# Designing a minibinder against an archaeal four-helix bundle protein

Target, an archaeal four-helix bundle protein (possibly one domain of it): MQDFKSLLIWKKSFELNKKIYKITKHFPEEEIYGLTSQIRRSSISISSNIAEGCGRKTNKDFSNFLHNSFGSLKELECQILISESLNYISKEELEKIQTEISELTAMIIGLIKKITRTSNS

Starting binder: DDDDDHAAAAYDEEEIDEELEALEEMLEDVREEQKEVAKRLKEGGLSPRERREFDDAAEEFAELRLELRREVAFVRRLRD

This is the structural model for those sequences.
């Protein structure tokens, strides 16, 4: 069973997922099997790994899923940079999404550190 | 930190319904894309490169569908 903080992180990641899904709806049609599907998969993987980790019994397993979420955040950031370079999103949109990614990254790293310290004690 | 039960209740029924609706919309889109990929693979006339691209897309959509279904299960458990 996981605490309230992991639910807050999950909720924040899902709000990001909804933003990403909406933004990519107006990407060019030729990207449906390319960048659009890749971005949506990276975005959903962030929240799904948090959710999967919440169901795990050990802090070690939970931490592993949180590391996977962190990796997906890095993938998403790279893909959003590509999207801006192709003019699919504005620089303003890129900066807003980067801020959300940075906030989620800090929250996930903080949770990993908390879980790791609790295990060692 | 039983105090945070009310924040879990901040996932009230309306918020849960909105999240389920968003997930169902995503699932319907994936289902439509899966049908189109399957249709293209069945029709034939694809170069070996094109066939590989559609095979890769089919796998991508199958994985995305599985992840989305896991999210639905998680969101439904928030009600319980």
């Amino acid at each position: 069973m996981q605490d309230f903080k992991s639910l807050l992180i999950w909720k924040k990641s899902f709000e990001l997922n909804k933003k990403i899904y909406k933004i990519t709806k107006h990407f060019p049609e030729e990207e449906i099997y390319g960048l659009t599907s890749q971005i949506r998969r990276s975005s959903i993987s962030i929240s799904s790994n948090i959710a999967e980790g919440c169901g795990r019994k050990t802090n070690k397993d939970f931490s592993n899923f949180l590391h996977n979420s962190f990796g997906s955040l890095k993938e998403l950031e790279c893909q959003i940079l590509i999207s801006e370079s192709l003019n699919y999103i504005s620089k303003e949109e890129l900066e807003k999404i980067q801020t959300e990614i940075s906030e989620l990254t800090a929250m996930i790293i903080g949770l990993i550190k908390k879980i790791t310290r609790t295990s060692n004690s | 930190d039983d105090d945070d039960d009310h924040a879990a209740a901040a996932y009230d029924e309306e918020e849960i319904d909105e999240e389920l609706e968003a997930l169902e919309e995503m699932l319907e889109d994936v289902r439509e894309e899966q049908k189109e990929v399957a249709k293209r693979l069945k029709e034939g006339g694809l170069s070996p490169r094109e066939r590989r691209e559609f095979d890769d897309a089919a796998e991508e959509f199958a994985e995305l569908r599985l992840e989305l279904r896991r999210e639905v299960a998680f969101v439904r458990r928030l009600r319980d």

None of these binders has been made or assayed, so every structure and outcome is a computed prediction.

## The contact faces of binder helices 2 and 3

Problem: What happens when the starting binder, the first incumbent, receives L23N in helix 2 and E60D in helix 3?

Solution: The design ranks lower, and the model cannot place it reliably. In the incumbent, L23 rests on target F14 and E60 forms a salt bridge with target R41. Polar asparagine may suit an aromatic neighbor poorly, though neither substitution is tested alone.

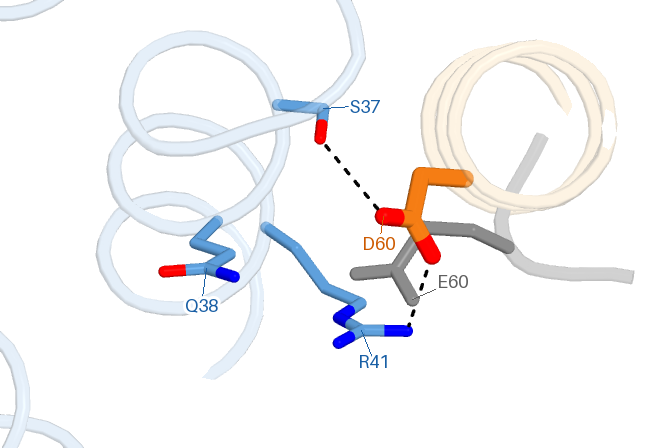
Binder E60D near target S37, Q38 and R41, with the old side chain gray, the new one orange and target residues blue. Here and below, any dashes link polar atoms that lie close in one sampled model; only those that persist from model to model count as bonds in the text.

Problem: How does helix 3 respond to L68T, F74L and V75L?

Solution: The modelled interaction gets weaker, leaving no dependable arrangement of the complex. Originally, L68 lies against target I44, F74 against target W10 and A51, and V75 against that same tryptophan. Reshaping all three may spoil a close hydrophobic fit.

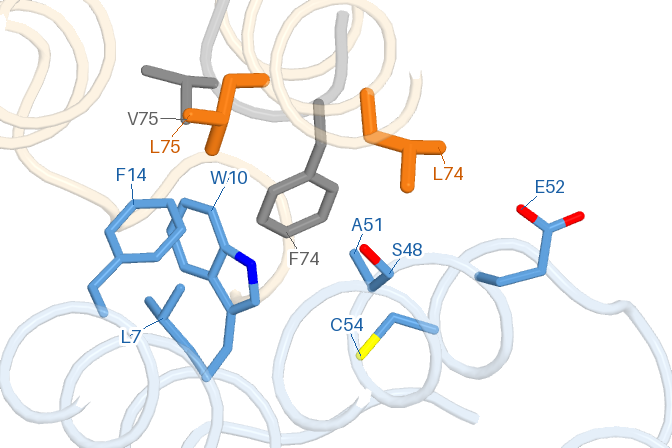
Binder F74L and V75L near target L7, W10 and A51.

## Binder helix 1 and the edges of helix 2

Problem: What do D4A and A7V do in helix 1?

Solution: The ranking barely moves, and the incumbent stays. Neither original residue touches the target consistently. V7 reaches target F4, and binder D29 and E67 pick up contacts elsewhere, without evident benefit.

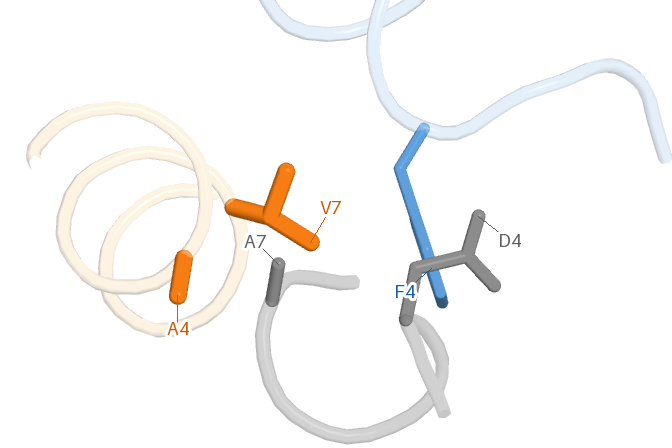
Binder D4A and A7V near target F4, with the old binder laid onto the new pose.

Problem: What if D4A comes with E36F and K39R in helix 2?

Solution: This design underperforms in silico, and its placement is uncertain. In the incumbent, E36 only grazes target Y33, while D4 and K39 have no lasting partners. D4A was tolerated before, so suspicion falls on the helix 2 pair, but their contacts do not explain the loss.

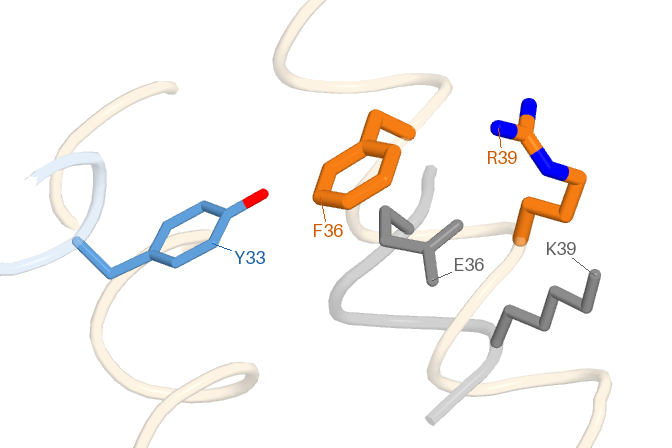
Binder E36F and K39R near target Y33.

## Around the target's aromatic residues

Problem: How do A22H and M26L in helix 2 fare with F61M in helix 3?

Solution: Binding is predicted to weaken, and no trustworthy pose emerges. The original A22, M26 and F61 lean on target K18, Y21 and Y33, respectively. Histidine adds bulk, leucine branches where methionine is flexible, and F61M removes a ring; any of these could disturb the fit.

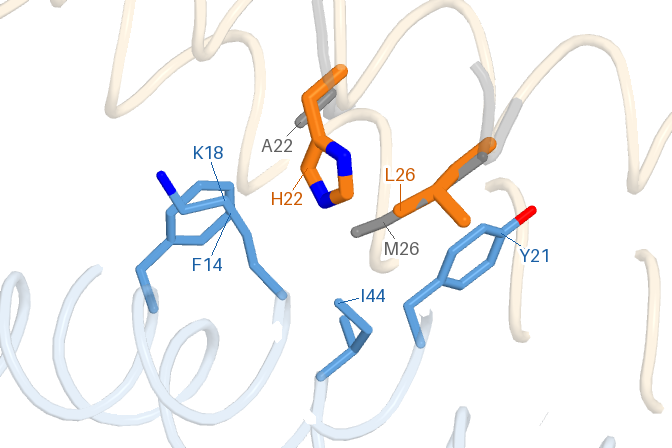
Binder M26L and A22H near target F14, K18 and Y21, with the variant laid onto the earlier design's pose.

Problem: What comes of Y11F in the first loop and V37A in helix 2?

Solution: The design ranks about level and is not kept. Y11 only brushes target L7, whereas F11, lacking the hydroxyl, settles against target L7, W10 and K11. A37 still meets target Y33, as valine did. The effects may be small or may cancel.

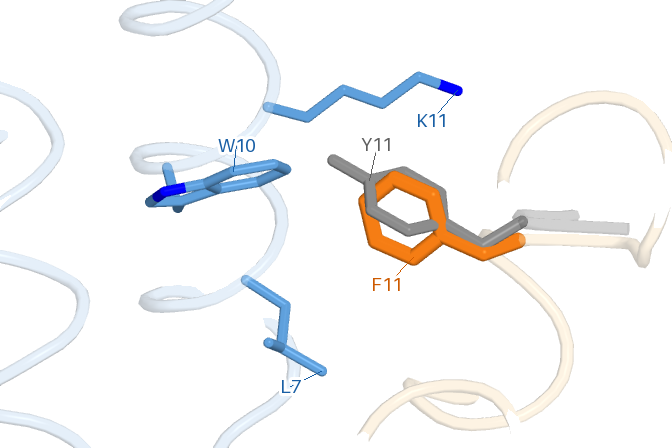
Binder Y11F near target L7, W10 and K11.

Problem: What follows from D29I in helix 2 and L78V at the end of helix 3?

Solution: The design is far less likely to bind, by the model, which finds no convincing pose. Beforehand, D29 just skims target Y21 and L78 skims target L7. Losing a charge or shortening a hydrophobic side chain may matter, but such light contacts do not account for so large a drop.

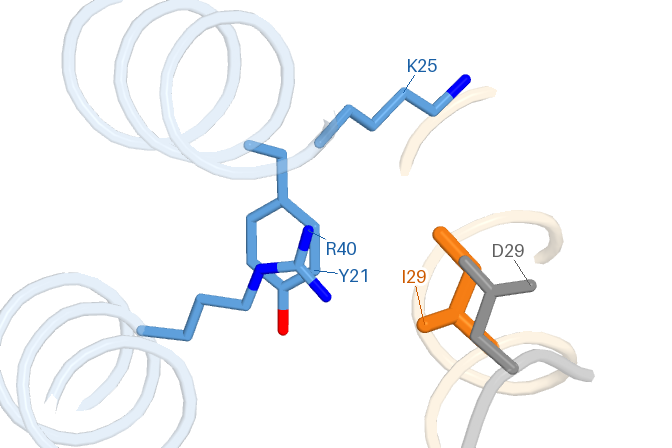
Binder D29I near target Y21, K25 and R40.

## Binder helix 1 and the middle of helix 3

Problem: What is the effect of A7V in helix 1 with E59D in helix 3?

Solution: Predicted binding is essentially unchanged, so the incumbent remains. Neither position holds a steady contact before or after. V7 does not reach target F4 this time, suggesting that the earlier contact was incidental.

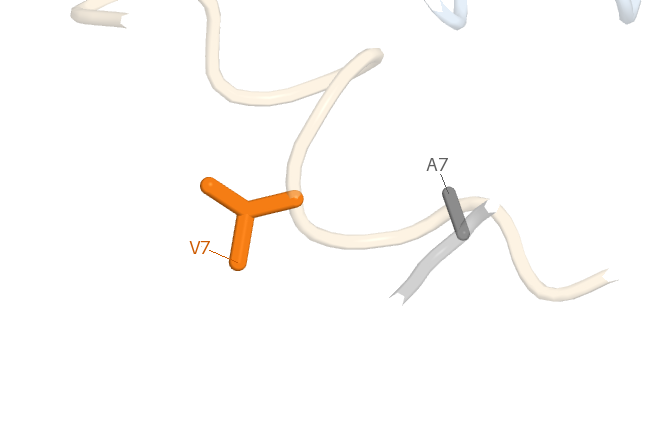
Binder A7V, with the old binder laid onto the new pose and no target residue close enough to draw.

Problem: How does H6I in helix 1 perform with L64S in helix 3?

Solution: It ranks far higher and becomes the incumbent. Position 6 has no stable target contact either way. L64 pressed against target I44, while the small, polar S64 only grazes target R41 and I44. Binder E67 gains packing on target S48, and binder E71 loses its hydrogen bond to that residue's backbone. Less bulk may let helix 3 seat differently, although H6I could also contribute.

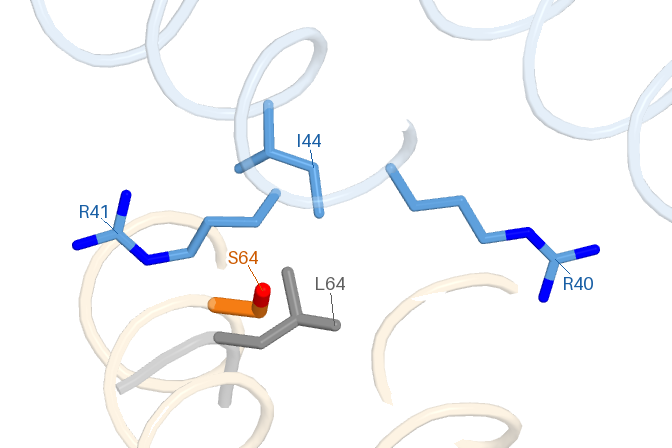
Binder L64S near target R40, R41 and I44.

## From target I32 to target S48

Problem: With H6I and L64S in place, what do E33D in helix 2 and A57M and F61A in helix 3 bring?

Solution: The modelled interaction weakens. Shorter D33 barely reaches target I32, on which E33 rested. M57 keeps alanine's contact with target Y33, but A61 gives up phenylalanine's contacts with target Y33 and S37. Thinner coverage of this patch is a plausible cause.

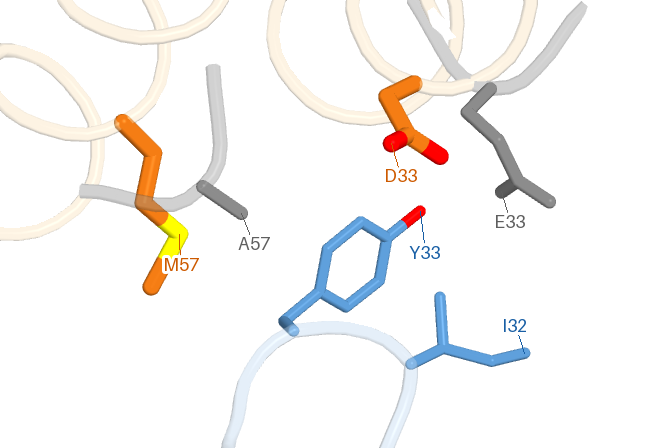
Binder A57M and E33D near target I32 and Y33.

Problem: What happens when helix 3 takes E60D, E67I and E71D?

Solution: The design ranks far lower. D60 forms a salt bridge with target R41, which E60 merely touches in this incumbent. I67 lies on target I44 and S48 but cannot make glutamate's hydrogen bond to target S45. D71 keeps the hydrogen bond to target S47 and loses the one to target W10. A branched side chain at 67, or a charge held closer to the backbone at 71, may fit this surface poorly.

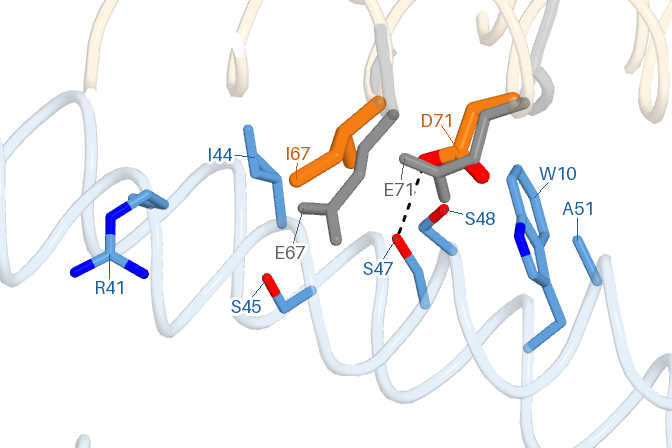
Binder E71D and E67I near target W10, I44, S45, S47 and S48.

## Around target F14 and W10

Problem: How does helix 2 respond to E15D and M26L?

Solution: Binding is predicted to weaken sharply. Shortening E15 costs its salt bridge with target K11. M26 spreads across target F14, N17, K18 and Y21, whereas L26 reaches only the aromatic pair. Both designs containing M26L have lost ground, which hints that methionine's reach matters, though the substitution is never isolated.

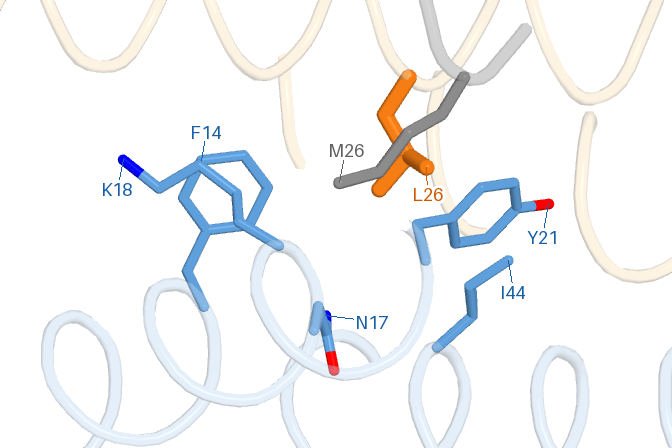
Binder M26L near target F14, N17, K18 and Y21.

Problem: What results from E25Q in helix 2 and E71M in helix 3?

Solution: This design outperforms the incumbent in silico and replaces it. Q25 loses what was only a faint contact with target K25. M71 gives up glutamate's hydrogen bonds to target W10 and S47 and instead lies against target W10, S47 and S48. Covering the tryptophan without burying a charge may be worth more than those bonds, though E25Q may share the credit.

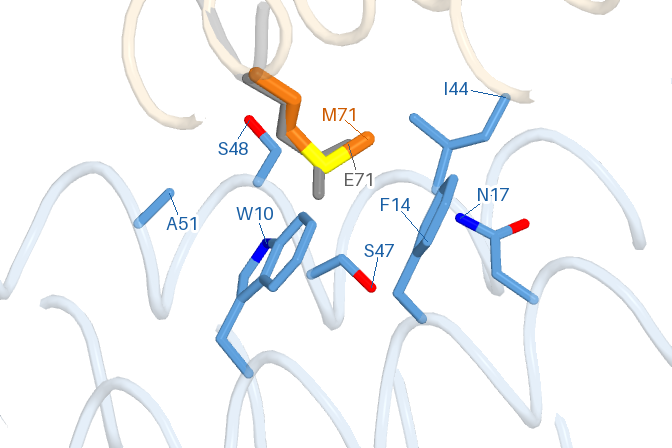
Binder E71M near target W10, S47 and S48.

## Target I32 and Y33, and the far end of helix 3

Problem: What do A10V in the first loop, E33K in helix 2 and E53L in helix 3 do together?

Solution: The modelled interaction gets stronger, and all three are carried forward. Position 10 still has no steady partner. K33 keeps the contact with target I32 but loses glutamate's salt bridge to target R40, which binder D29 takes over. L53 rests on target Y33, which E53 scarcely reached, and binder E36 gains a hydrogen bond to it. Fuller coverage of that tyrosine may explain the gain.

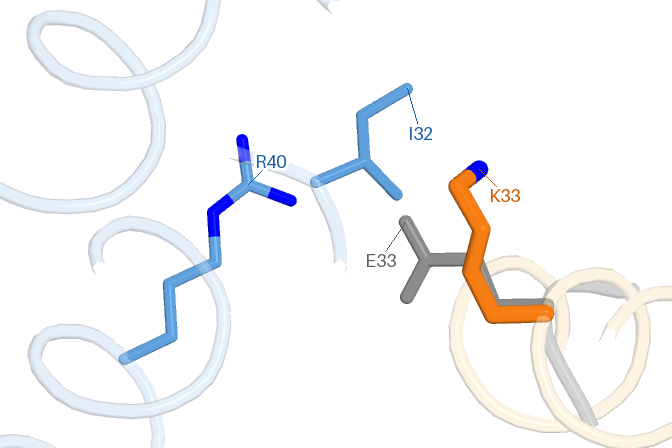
Binder E33K near target I32 and R40.

Problem: How do L53Y, R70M and L78F fare along helix 3?

Solution: The design is less likely to bind, by the model. Y53 keeps leucine's contact with target Y33 and adds hydrogen bonds to the backbone of target E30 and G34. M70 lies on target S48, A51 and E52, where arginine made only glancing contact. F78 adds target M1 to the existing contact with target L7. Binder Y11 slips off target W10, but the mostly richer contacts leave the decline unexplained.

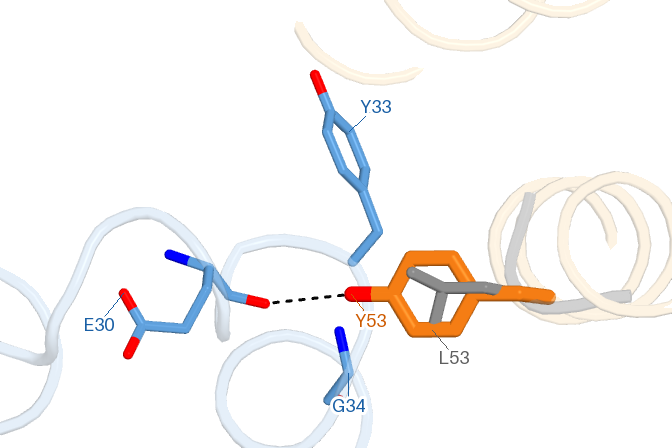
Binder L53Y near target E30, Y33 and G34.

## Along target K11, F14 and K18

Problem: What happens with D4A in helix 1 and A22I in helix 2?

Solution: The ranking holds about steady, and neither substitution is kept. Position 4 remains without a partner, and I22 meets target F14 and K18 just as alanine does. Small packing gains elsewhere may offset the loss of binder E19's salt bridge to target K18.

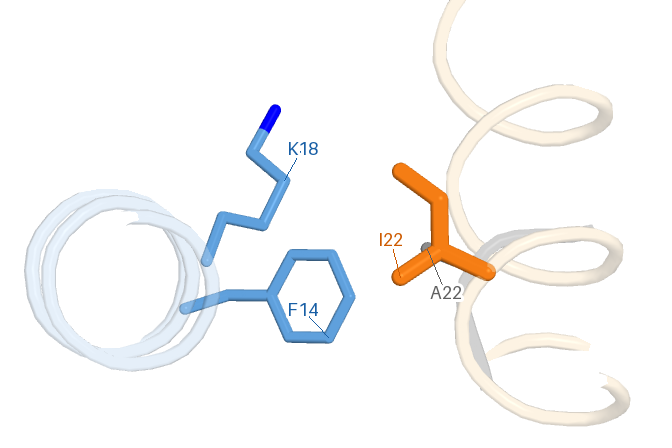
Binder A22I near target F14 and K18.

Problem: What comes of E19W and D29Q in helix 2 with F54L in helix 3?

Solution: Predicted binding hardly changes, and the incumbent stands. W19 covers target W10, K11 and F14 and removes a like charge near target E15, but forfeits the salt bridge to target K18. Q29 loses the salt bridge to target R40, while L54 preserves phenylalanine's contact with target Y33. New packing may balance the lost charge pairs.

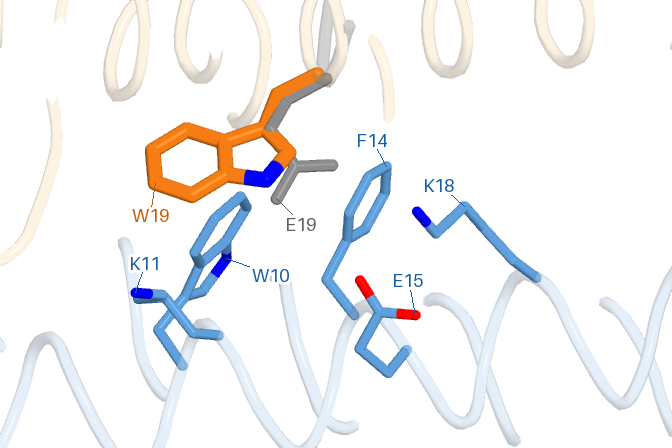
Binder E19W near target W10, K11, F14, E15 and K18.

## Along target S37 to S48

Problem: How does helix 3 respond to E60D, F61L and E67G?

Solution: The substitutions are predicted to strengthen binding, giving a new incumbent. D60 retains the salt bridge to target R41 and nestles against target S37, Q38 and R41. L61 only brushes target S37, where phenylalanine rested on it and on target Y33. G67 surrenders glutamate's salt bridge to target R41 and hydrogen bond to target S45. Smaller side chains may let the helix sit closer. E60D also appeared in two lower-ranking designs, so its value may depend on its companions.

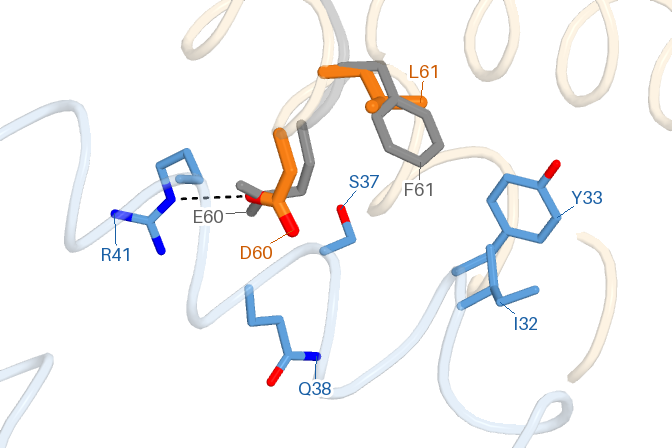
Binder E60D and F61L near target Y33, S37, Q38 and R41.

## What the target wants from a binder

The best design overall carries H6I, A10V, E25Q, E33K, E53L, E60D, F61L, L64S, E67G and E71M. It ranks far above the start, and its interface is modelled with confidence.

Final binder: DDDDDIAAAVYDEEEIDEELEALEQMLEDVREKQKEVAKRLKEGGLSPRERRLFDDAAEDLAESRLGLRRMVAFVRRLRD

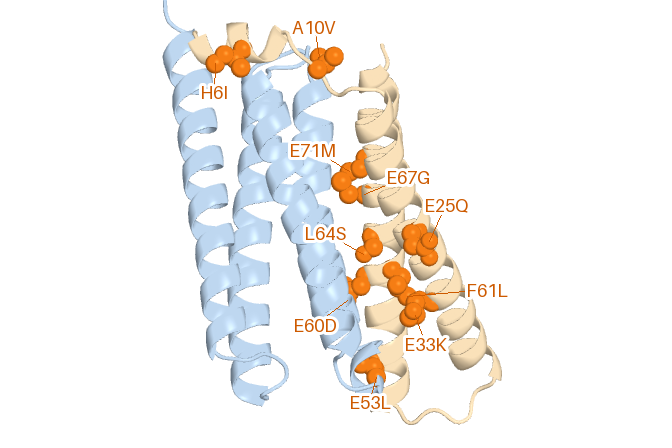
The whole final complex, with the target pale blue, the binder pale orange and side chains that differ from the start as orange spheres.

The predictions favor hydrophobic cover over the target's aromatic patches. Binder M71, F74 and V75 surround target W10, with Y11 and L78 on neighboring target L7. Binder A22, L23 and a long, flexible M26 cover target F14, and the methionine extends to target Y21. Binder K33, E36, V37, L53, F54 and A57 gather around target Y33.

Between these patches, the model prefers a slim helix 3, with serine at 64 and glycine at 67, while L68 keeps its hold on target I44. Complementary charges complete the interface: binder E19 with target K18, D29 with target R40, D60 with target R41, and R70 with target E52. The first two can be traded away in a design that adds packing.

The predictions argue against a polar residue at binder position 23, leucine at 26, isoleucine at 29 or 67, alanine at 61 and aspartate at 71. Each was tried alongside other substitutions, so these cautions are inferences. Nor does the model reward bulk for its own sake: extra contacts often bring no gain, while the largest predicted improvement comes with a smaller side chain facing the target.